# Designing a minibinder against ribonuclease H

The target is ribonuclease H from unclassified Candidatus Dependentiae.

Target sequence: MKQLEMFELSQKLPEKATWTLSVDGASRKNPGPAGAGVCLNRGEEPVFCEGFFLGVQTNNEAEYSALLLGLAAAQDFIKPGEKLLIISDSELLVRQVLGMYKVKKPELRVLYERVMVFFPLYKSSIKHVLREKNACADALANKGIDSKNGIPAYLRERTGL

Starting minibinder: MEEFSEEEEKFFEELYEFLKKNMSPKEIFEFAKEVIRLIFKTKDEKKREFLMEITQIAVEILN

The two are predicted to dock like this:
Amino acid sequence: MKQLEMFELSQKLPEKATWTLSVDGASRKNPGPAGAGVCLNRGEEPVFCEGFFLGVQTNNEAEYSALLLGLAAAQDFIKPGEKLLIISDSELLVRQVLGMYKVKKPELRVLYERVMVFFPLYKSSIKHVLREKNACADALANKGIDSKNGIPAYLRERTGL
Amino acid sequence: MEEFSEEEEKFFEELYEFLKKNMSPKEIFEFAKEVIRLIFKTKDEKKREFLMEITQIAVEILN
Repeated sequence: MKQLEMFELSQKLPEKATWTLSVDGASRKNPGPAGAGVCLNRGEEPVFCEGFFLGVQTNNEAEYSALLLGLAAAQDFIKPGEKLLIISDSELLVRQVLGMYKVKKPELRVLYERVMVFFPLYKSSIKHVLREKNACADALANKGIDSKNGIPAYLRERTGL
Repeated sequence: MEEFSEEEEKFFEELYEFLKKNMSPKEIFEFAKEVIRLIFKTKDEKKREFLMEITQIAVEILN
């Protein structure tokens, strides 16, 4: 009984988690073999960290694909009312998602519109960081290319990738 | 900018009240995820716009 009571007390600390989704896209030639790095953390704990092979994409397409895949994966973990901080080292992507820059290229606009379908589902904000502060997502993106780790069927269905 | 018929606007109002009265935040969240799944499968642009409005209604109730 005391162990159960201590367990129950530990479960009363913050009822709503704060999530961080770090994303990065990589392309080995622009366009070329591309990868998406996705790392979802609950507080400091990594919960979903994967690198995916995207086939041939530009750098900007890979950045959007990574965000889209991350948002699609997050729906398995994030509860209603929980906050999501999205982290990207792509200034263009961040400014476009914030509505500060237009998305003109048709291929990029398709990805942008898919991201915007998911974006409101979460209580989210987005932040630009320097590449040095996005090292985990960068490493995952490159791992996705190197291992040719394809996008799993359930994420393809959720994203149309 | 889409325009919805008077009947569609009435449906959206009734849906909002139904969801708010009858469903928990968790249930509304699951509903929104299913609507998003349908949006990605729908090729008819008019149906897609309708489903997108349903998503906005659900999201509005959640936050």

All structures and binding outcomes here are model predictions, so experiments might tell a different story.

## Valine in place of Lys33

Q: What does valine do at position 33, in the binder's second helix?

A: It is predicted to weaken binding relative to the parent, the best design so far. Lys33 hydrogen-bonds to the backbone of the target's Gln75 and lies against Gln75 and Leu121. The variant cannot be placed reliably, but valine probably lacks the reach, and its side chain cannot donate a hydrogen bond.

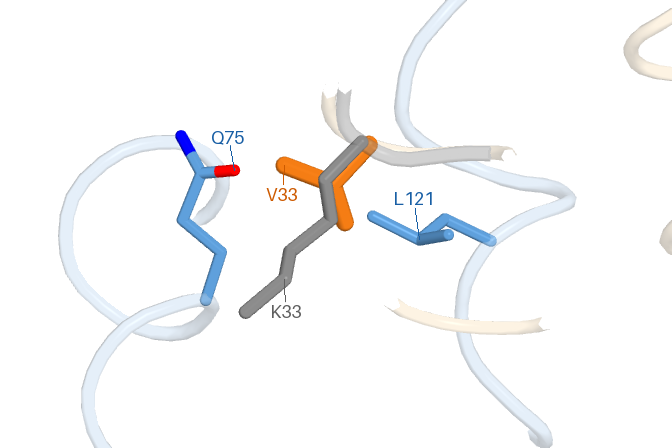
Valine in place of Lys33, overlaid on the parent's pose near target Gln75 and Leu121, with the old side chain gray, the new one orange and target residues blue. Throughout, dashed lines are the polar contacts of just the one model drawn; the description keeps to bonds found in a majority of the models.

## Valine in place of Gln56

Q: How does the third helix respond to valine at position 56?

A: The score is essentially unchanged, and the parent stays. Gln56 only grazes the target's Pro120, so there may be little to lose. The variant's pose is uncertain, however, which limits that reading.

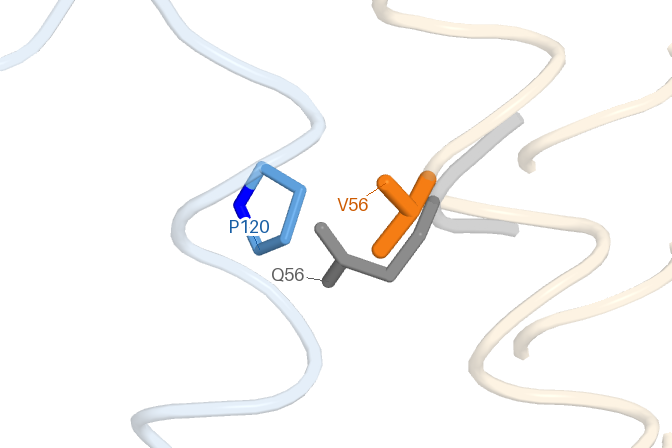
Valine in place of Gln56, beside target Pro120.

## Glutamate in place of Phe40

Q: What happens with an acid at position 40 of the second helix?

A: The variant is inferior by the score. Phe40 rests against the target's Arg114, Val117, Phe118 and Arg158. Two arginines might seem to invite a negative charge, but no trustworthy pose emerges with glutamate. Nonpolar contact likely matters more here.

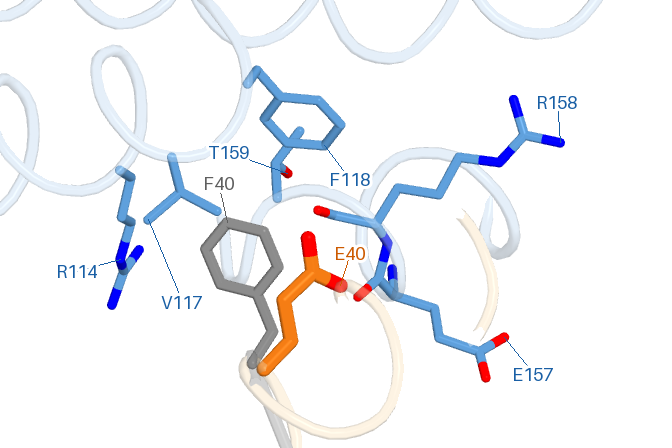
Glutamate in place of Phe40, overlaid on the parent's pose among target Arg114, Val117, Phe118 and Arg158.

## Leucine in place of Ile36, methionine in place of Gln56

Q: How do these mutations, in the second and third helices, fare together?

A: The pair is predicted to weaken binding. Ile36 sits on a hydrophobic patch formed by the target's Val117, Phe118 and Leu121, while Gln56 is peripheral. Leucine branches differently and might fit the patch less snugly, but the pose is unresolved and neither mutation can be singled out.

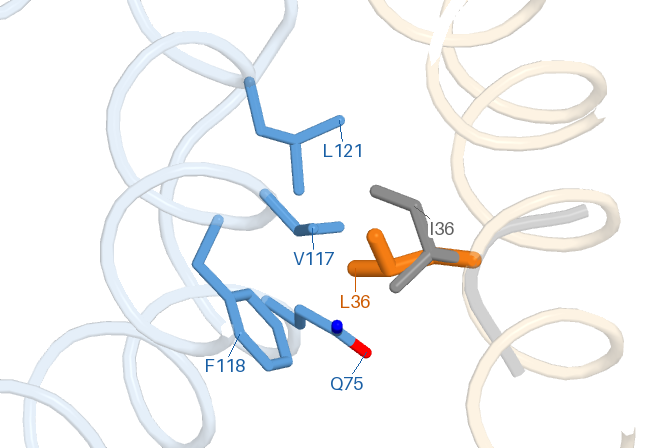
Leucine in place of Ile36, with target Val117, Phe118 and Leu121.

## Threonine in place of Leu62

Q: What follows from a small polar residue at the end of the third helix?

A: Predicted binding holds about steady, so the mutation is not kept. Leu62 brushes the target's Pro80, and threonine brushes Pro80 and Gly81. The binder's Val59 also gains contact with target Leu121, without evident benefit. Position 62 seems to contribute little.

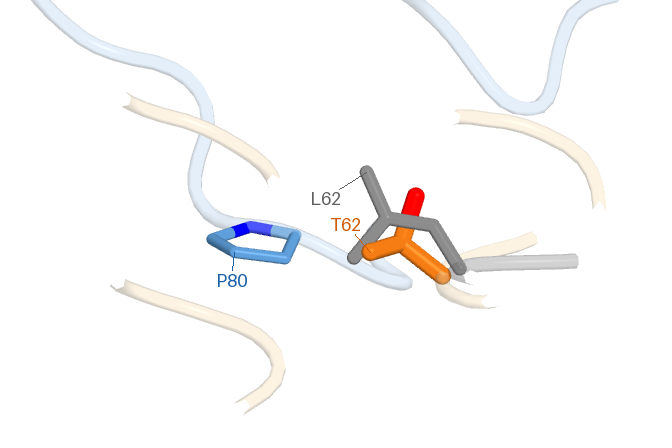
Threonine in place of Leu62, near target Pro80.

## Tyrosine in place of Phe29, tryptophan in place of Gln56

Q: What comes of enlarging both of these binder side chains?

A: By the score, the result is inferior to the parent. Phe29 nestles against the target's Ile78, Pro80 and Leu121, and Gln56 skims Pro120. A hydroxyl might be unwelcome in the first, nonpolar setting, or tryptophan might crowd the second. With no dependable pose, the cause stays open.

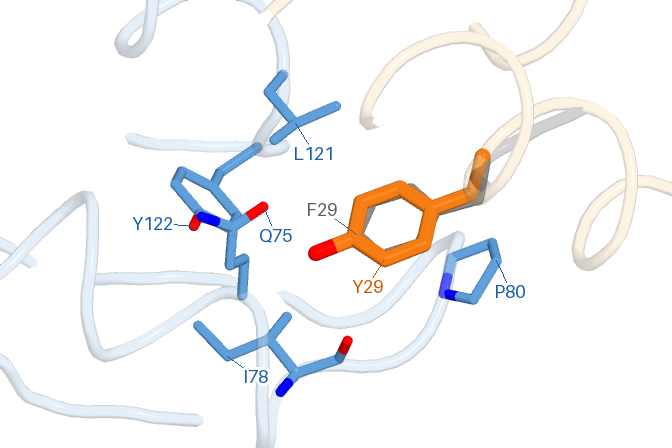
Tyrosine in place of Phe29, overlaid on the parent's pose near target Ile78, Pro80 and Leu121.

## Isoleucine in place of Phe40

Q: What if the binder's ring at position 40 becomes a branched aliphatic group?

A: This mutation is predicted to strengthen binding, and the variant becomes the parent. Isoleucine keeps the contacts with the target's Arg114, Phe118 and Arg158, gives up Val117 and adds Thr159. Given the glutamate result, the site appears to favor a nonpolar side chain, with a compact one perhaps settling in more easily than a ring.

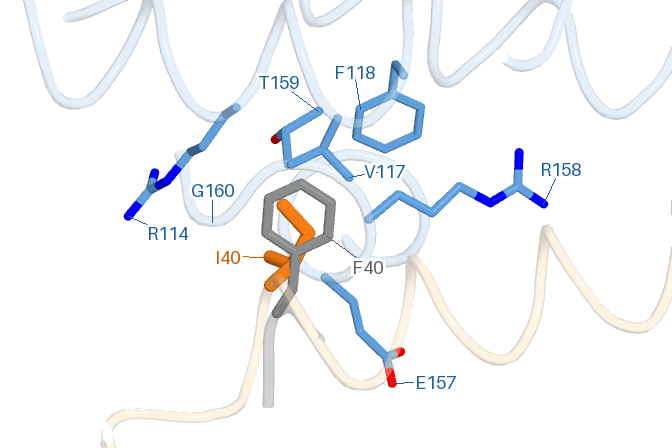
Isoleucine in place of Phe40, among target Arg114, Phe118, Arg158 and Thr159.

## Isoleucine in place of Phe29

Q: What does the same exchange do at position 29, earlier in the second helix?

A: It is predicted to weaken binding sharply, and is discarded. In the current parent, Phe29 contacts the target's Pro80, Leu121 and Tyr122, whereas the variant finds no convincing placement. A broad, flat ring plausibly spans these residues in a way isoleucine cannot.

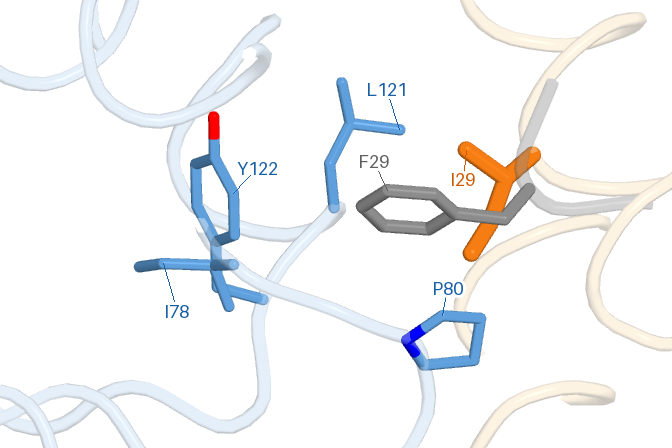
Isoleucine in place of Phe29, with target Pro80, Leu121 and Tyr122.

## Glutamate in place of Val59

Q: How does a negative charge fare at position 59 of the third helix?

A: The variant is inferior by the score. Both valine and glutamate lie against the target's Pro120, so the contacts alone do not explain the drop. One possibility is the cost of partly burying a charge against a proline ring.

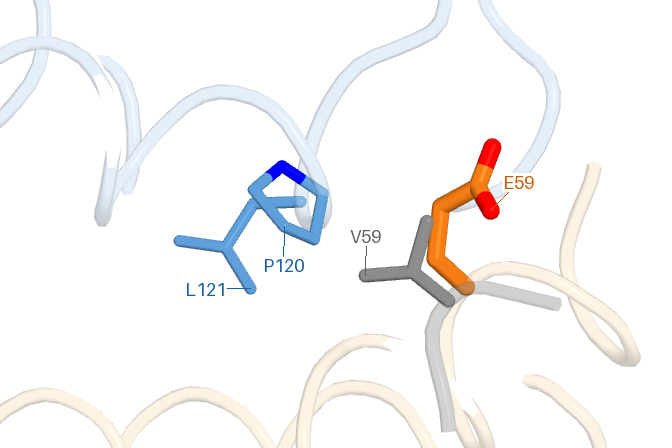
Glutamate in place of Val59, near target Pro120 and Leu121.

## Glutamate in place of Arg37

Q: What is the effect of reversing the charge at position 37 in the second helix?

A: The reversal is predicted to weaken binding greatly. Arg37 forms a salt bridge with the target's Glu157. The variant's position is unclear, but the likely explanation is that attraction gives way to repulsion between two acids.

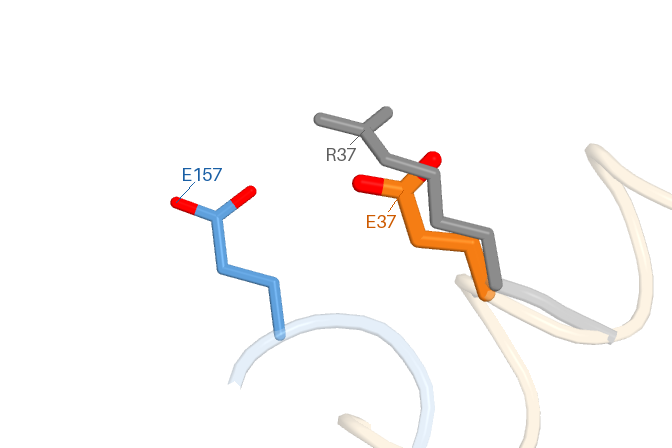
Glutamate in place of Arg37, beside target Glu157.

## Leucine in place of Ile39, arginine in place of Lys41

Q: What do two conservative mutations in the second helix produce?

A: Together they are inferior by the score. Ile39 leans on the target's Val117, and Lys41 makes only glancing contact with Glu157. Each mutation preserves chemical character, so shape may matter, but no reliable pose shows which is responsible.

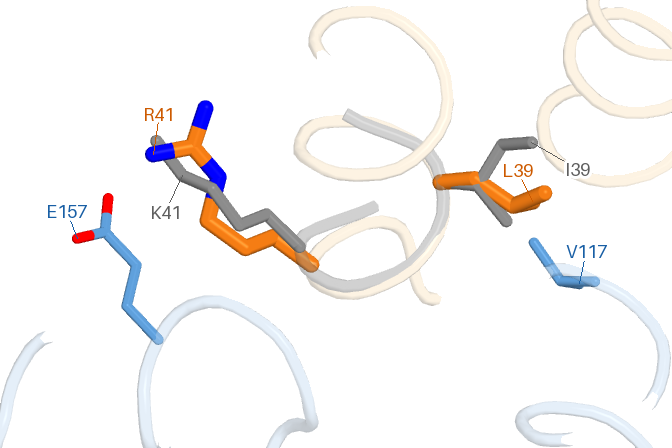
Leucine in place of Ile39 and arginine in place of Lys41, with target Val117 and Glu157.

## Tryptophan in place of Ala32

Q: What happens when a small residue in the second helix becomes a very large one?

A: The mutation is predicted to weaken binding. Ala32 lies just within reach of the target's Leu121, and with tryptophan the model cannot settle on a pose. The space probably cannot hold so much bulk.

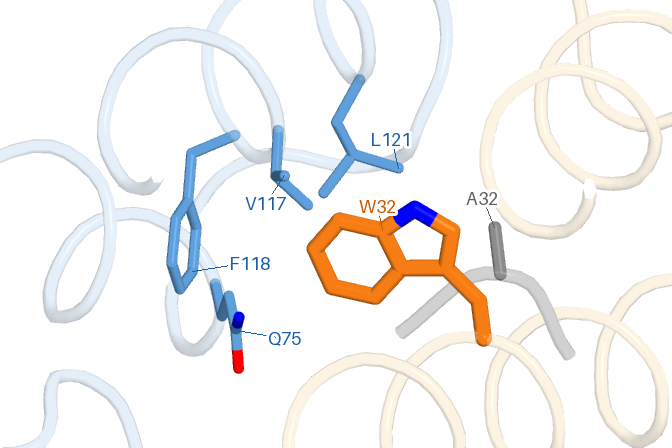
Tryptophan in place of Ala32, near target Val117, Phe118 and Leu121.

## Alanine in place of Ile36, methionine in place of Val59

Q: How does shortening one binder side chain while lengthening another turn out?

A: The combination is inferior by the score. In the parent, Ile36 covers the target's Val117, Phe118 and Leu121, and Val59 meets Pro120. Alanine could leave a gap over that hydrophobic patch, though the pose is doubtful and methionine may share the blame.

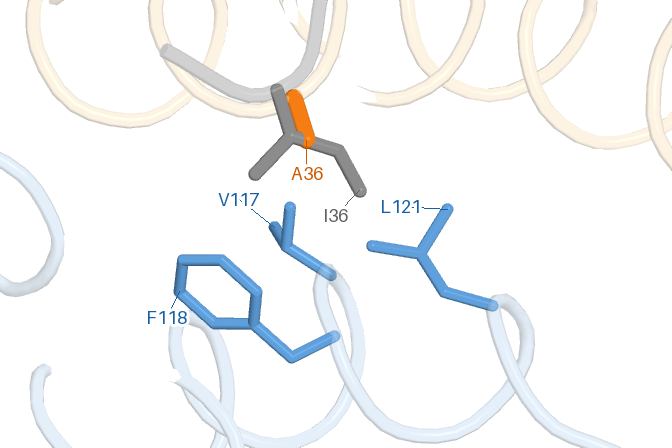
Alanine in place of Ile36, with target Val117, Phe118 and Leu121.

## Threonine in place of Val59

Q: What does trading a methyl for a hydroxyl do at binder position 59?

A: It is predicted to strengthen binding, and joins Ile40 in the new parent. Threonine still rests on the target's Pro120. The binder's terminal Asn63 gains a hydrogen bond to the Pro120 backbone and recovers a contact with target Lys123 seen in the starting design. Unlike glutamate, threonine keeps valine's shape and neutrality, and it may help indirectly by letting the chain's end settle.

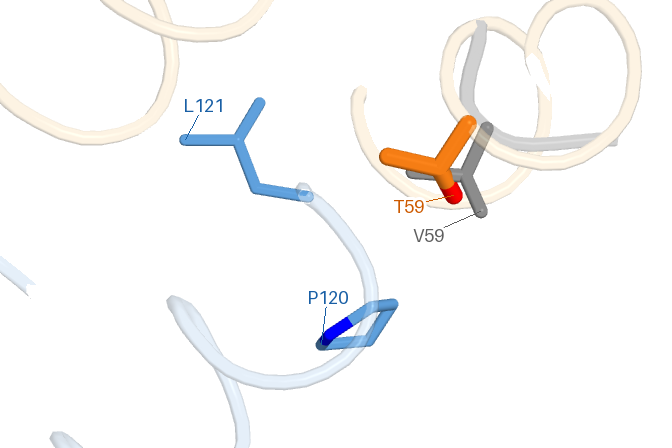
Threonine in place of Val59, near target Pro120 and Leu121.

## Glutamate in place of Arg37, lysine in place of Ile40

Q: What results from placing opposite charges one turn apart on the second helix?

A: This variant is far inferior by the score, and is dropped. In this parent, Arg37 only just reaches the target's Glu157, while Ile40 contacts Arg114, Phe118, Arg158 and Thr159. No credible pose remains. Each new charge might face a like charge on the target, but Glu37 alone was already very costly in the previous parent, so lysine's share is unknown.

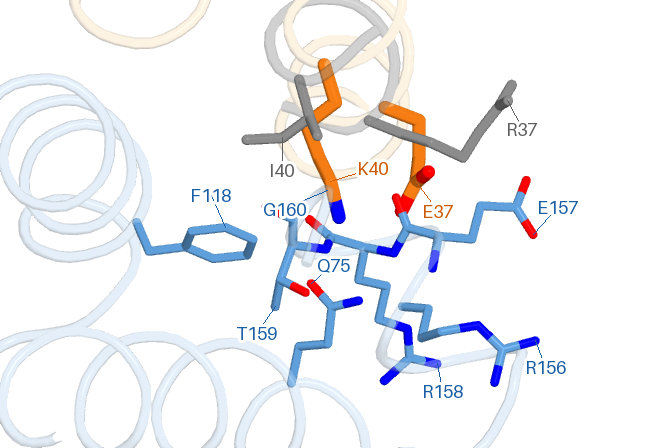
Lysine in place of Ile40 and glutamate in place of Arg37, overlaid on the parent's pose near target Phe118, Glu157, Arg158 and Thr159.

## Alanine in place of Pro25, asparagine in place of Thr55

Q: How do these mutations, in the second and third helices respectively, compare with the parent?

A: They are predicted to strengthen binding substantially, and both are kept. Ala25, like the proline before it, makes slight contact with the target's Pro80. Thr55 scarcely reaches target Val117, whereas Asn55 hydrogen-bonds to its backbone. That bond is a plausible source of the gain, but neither mutation is tested alone.

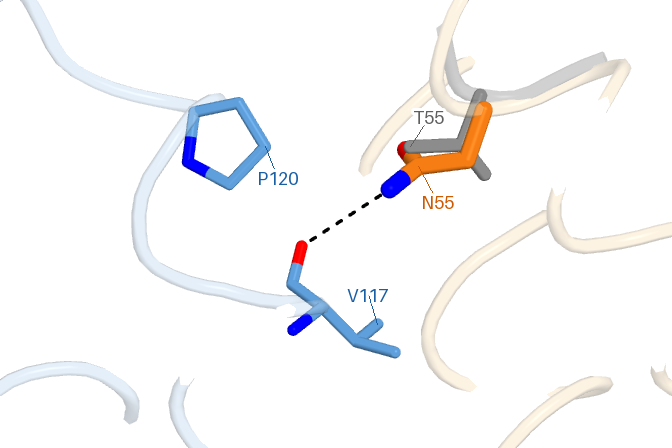
Asparagine in place of Thr55, with target Val117 and Pro120.

## The final design

This last variant is the best overall. It carries Ala25, Ile40, Asn55 and Thr59, is far superior to the starting design by the score, and has a confidently predicted interface.

Final sequence: MEEFSEEEEKFFEELYEFLKKNMSAKEIFEFAKEVIRLIIKTKDEKKREFLMEINQIATEILN

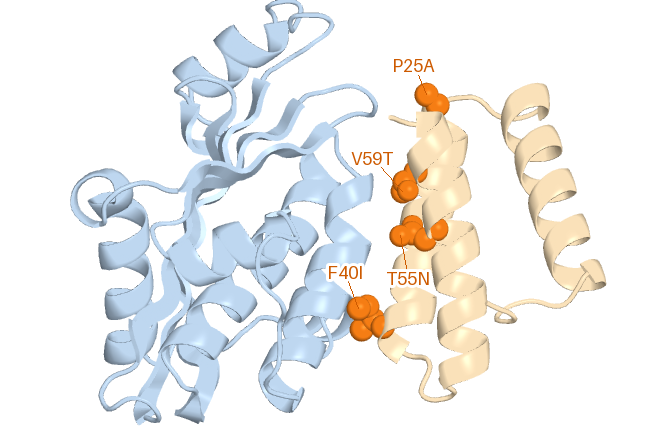
The final complex, with the target pale blue, the binder pale orange and the side chains that differ from the start as orange spheres.

## What this target wants from a binder

The predictions favor a nonpolar face on the binder's second helix, laid against the target's Val117, Phe118 and Leu121. Phenylalanine suits position 29, beside target Pro80 and Tyr122. Isoleucine at 40 is preferred to phenylalanine, and isoleucines at 36 and 39 are worth keeping, although their replacements are tested only in pairs.

Around this core, the predictions favor lysine at 33, reaching target Gln75, and arginine at 37, near target Glu157. Toward the binder's end they favor neutral polar residues: threonine at 59 on target Pro120, with Asn55 and Asn63 hydrogen-bonding to the target's backbone. Support for Asn55 comes only in combination with Ala25. Positions 56 and 62 appear more forgiving, on limited evidence.

The predictions argue against glutamate at binder positions 37, 40 or 59, great bulk at 32, a short side chain at 33, and loss of the aromatic ring at 29.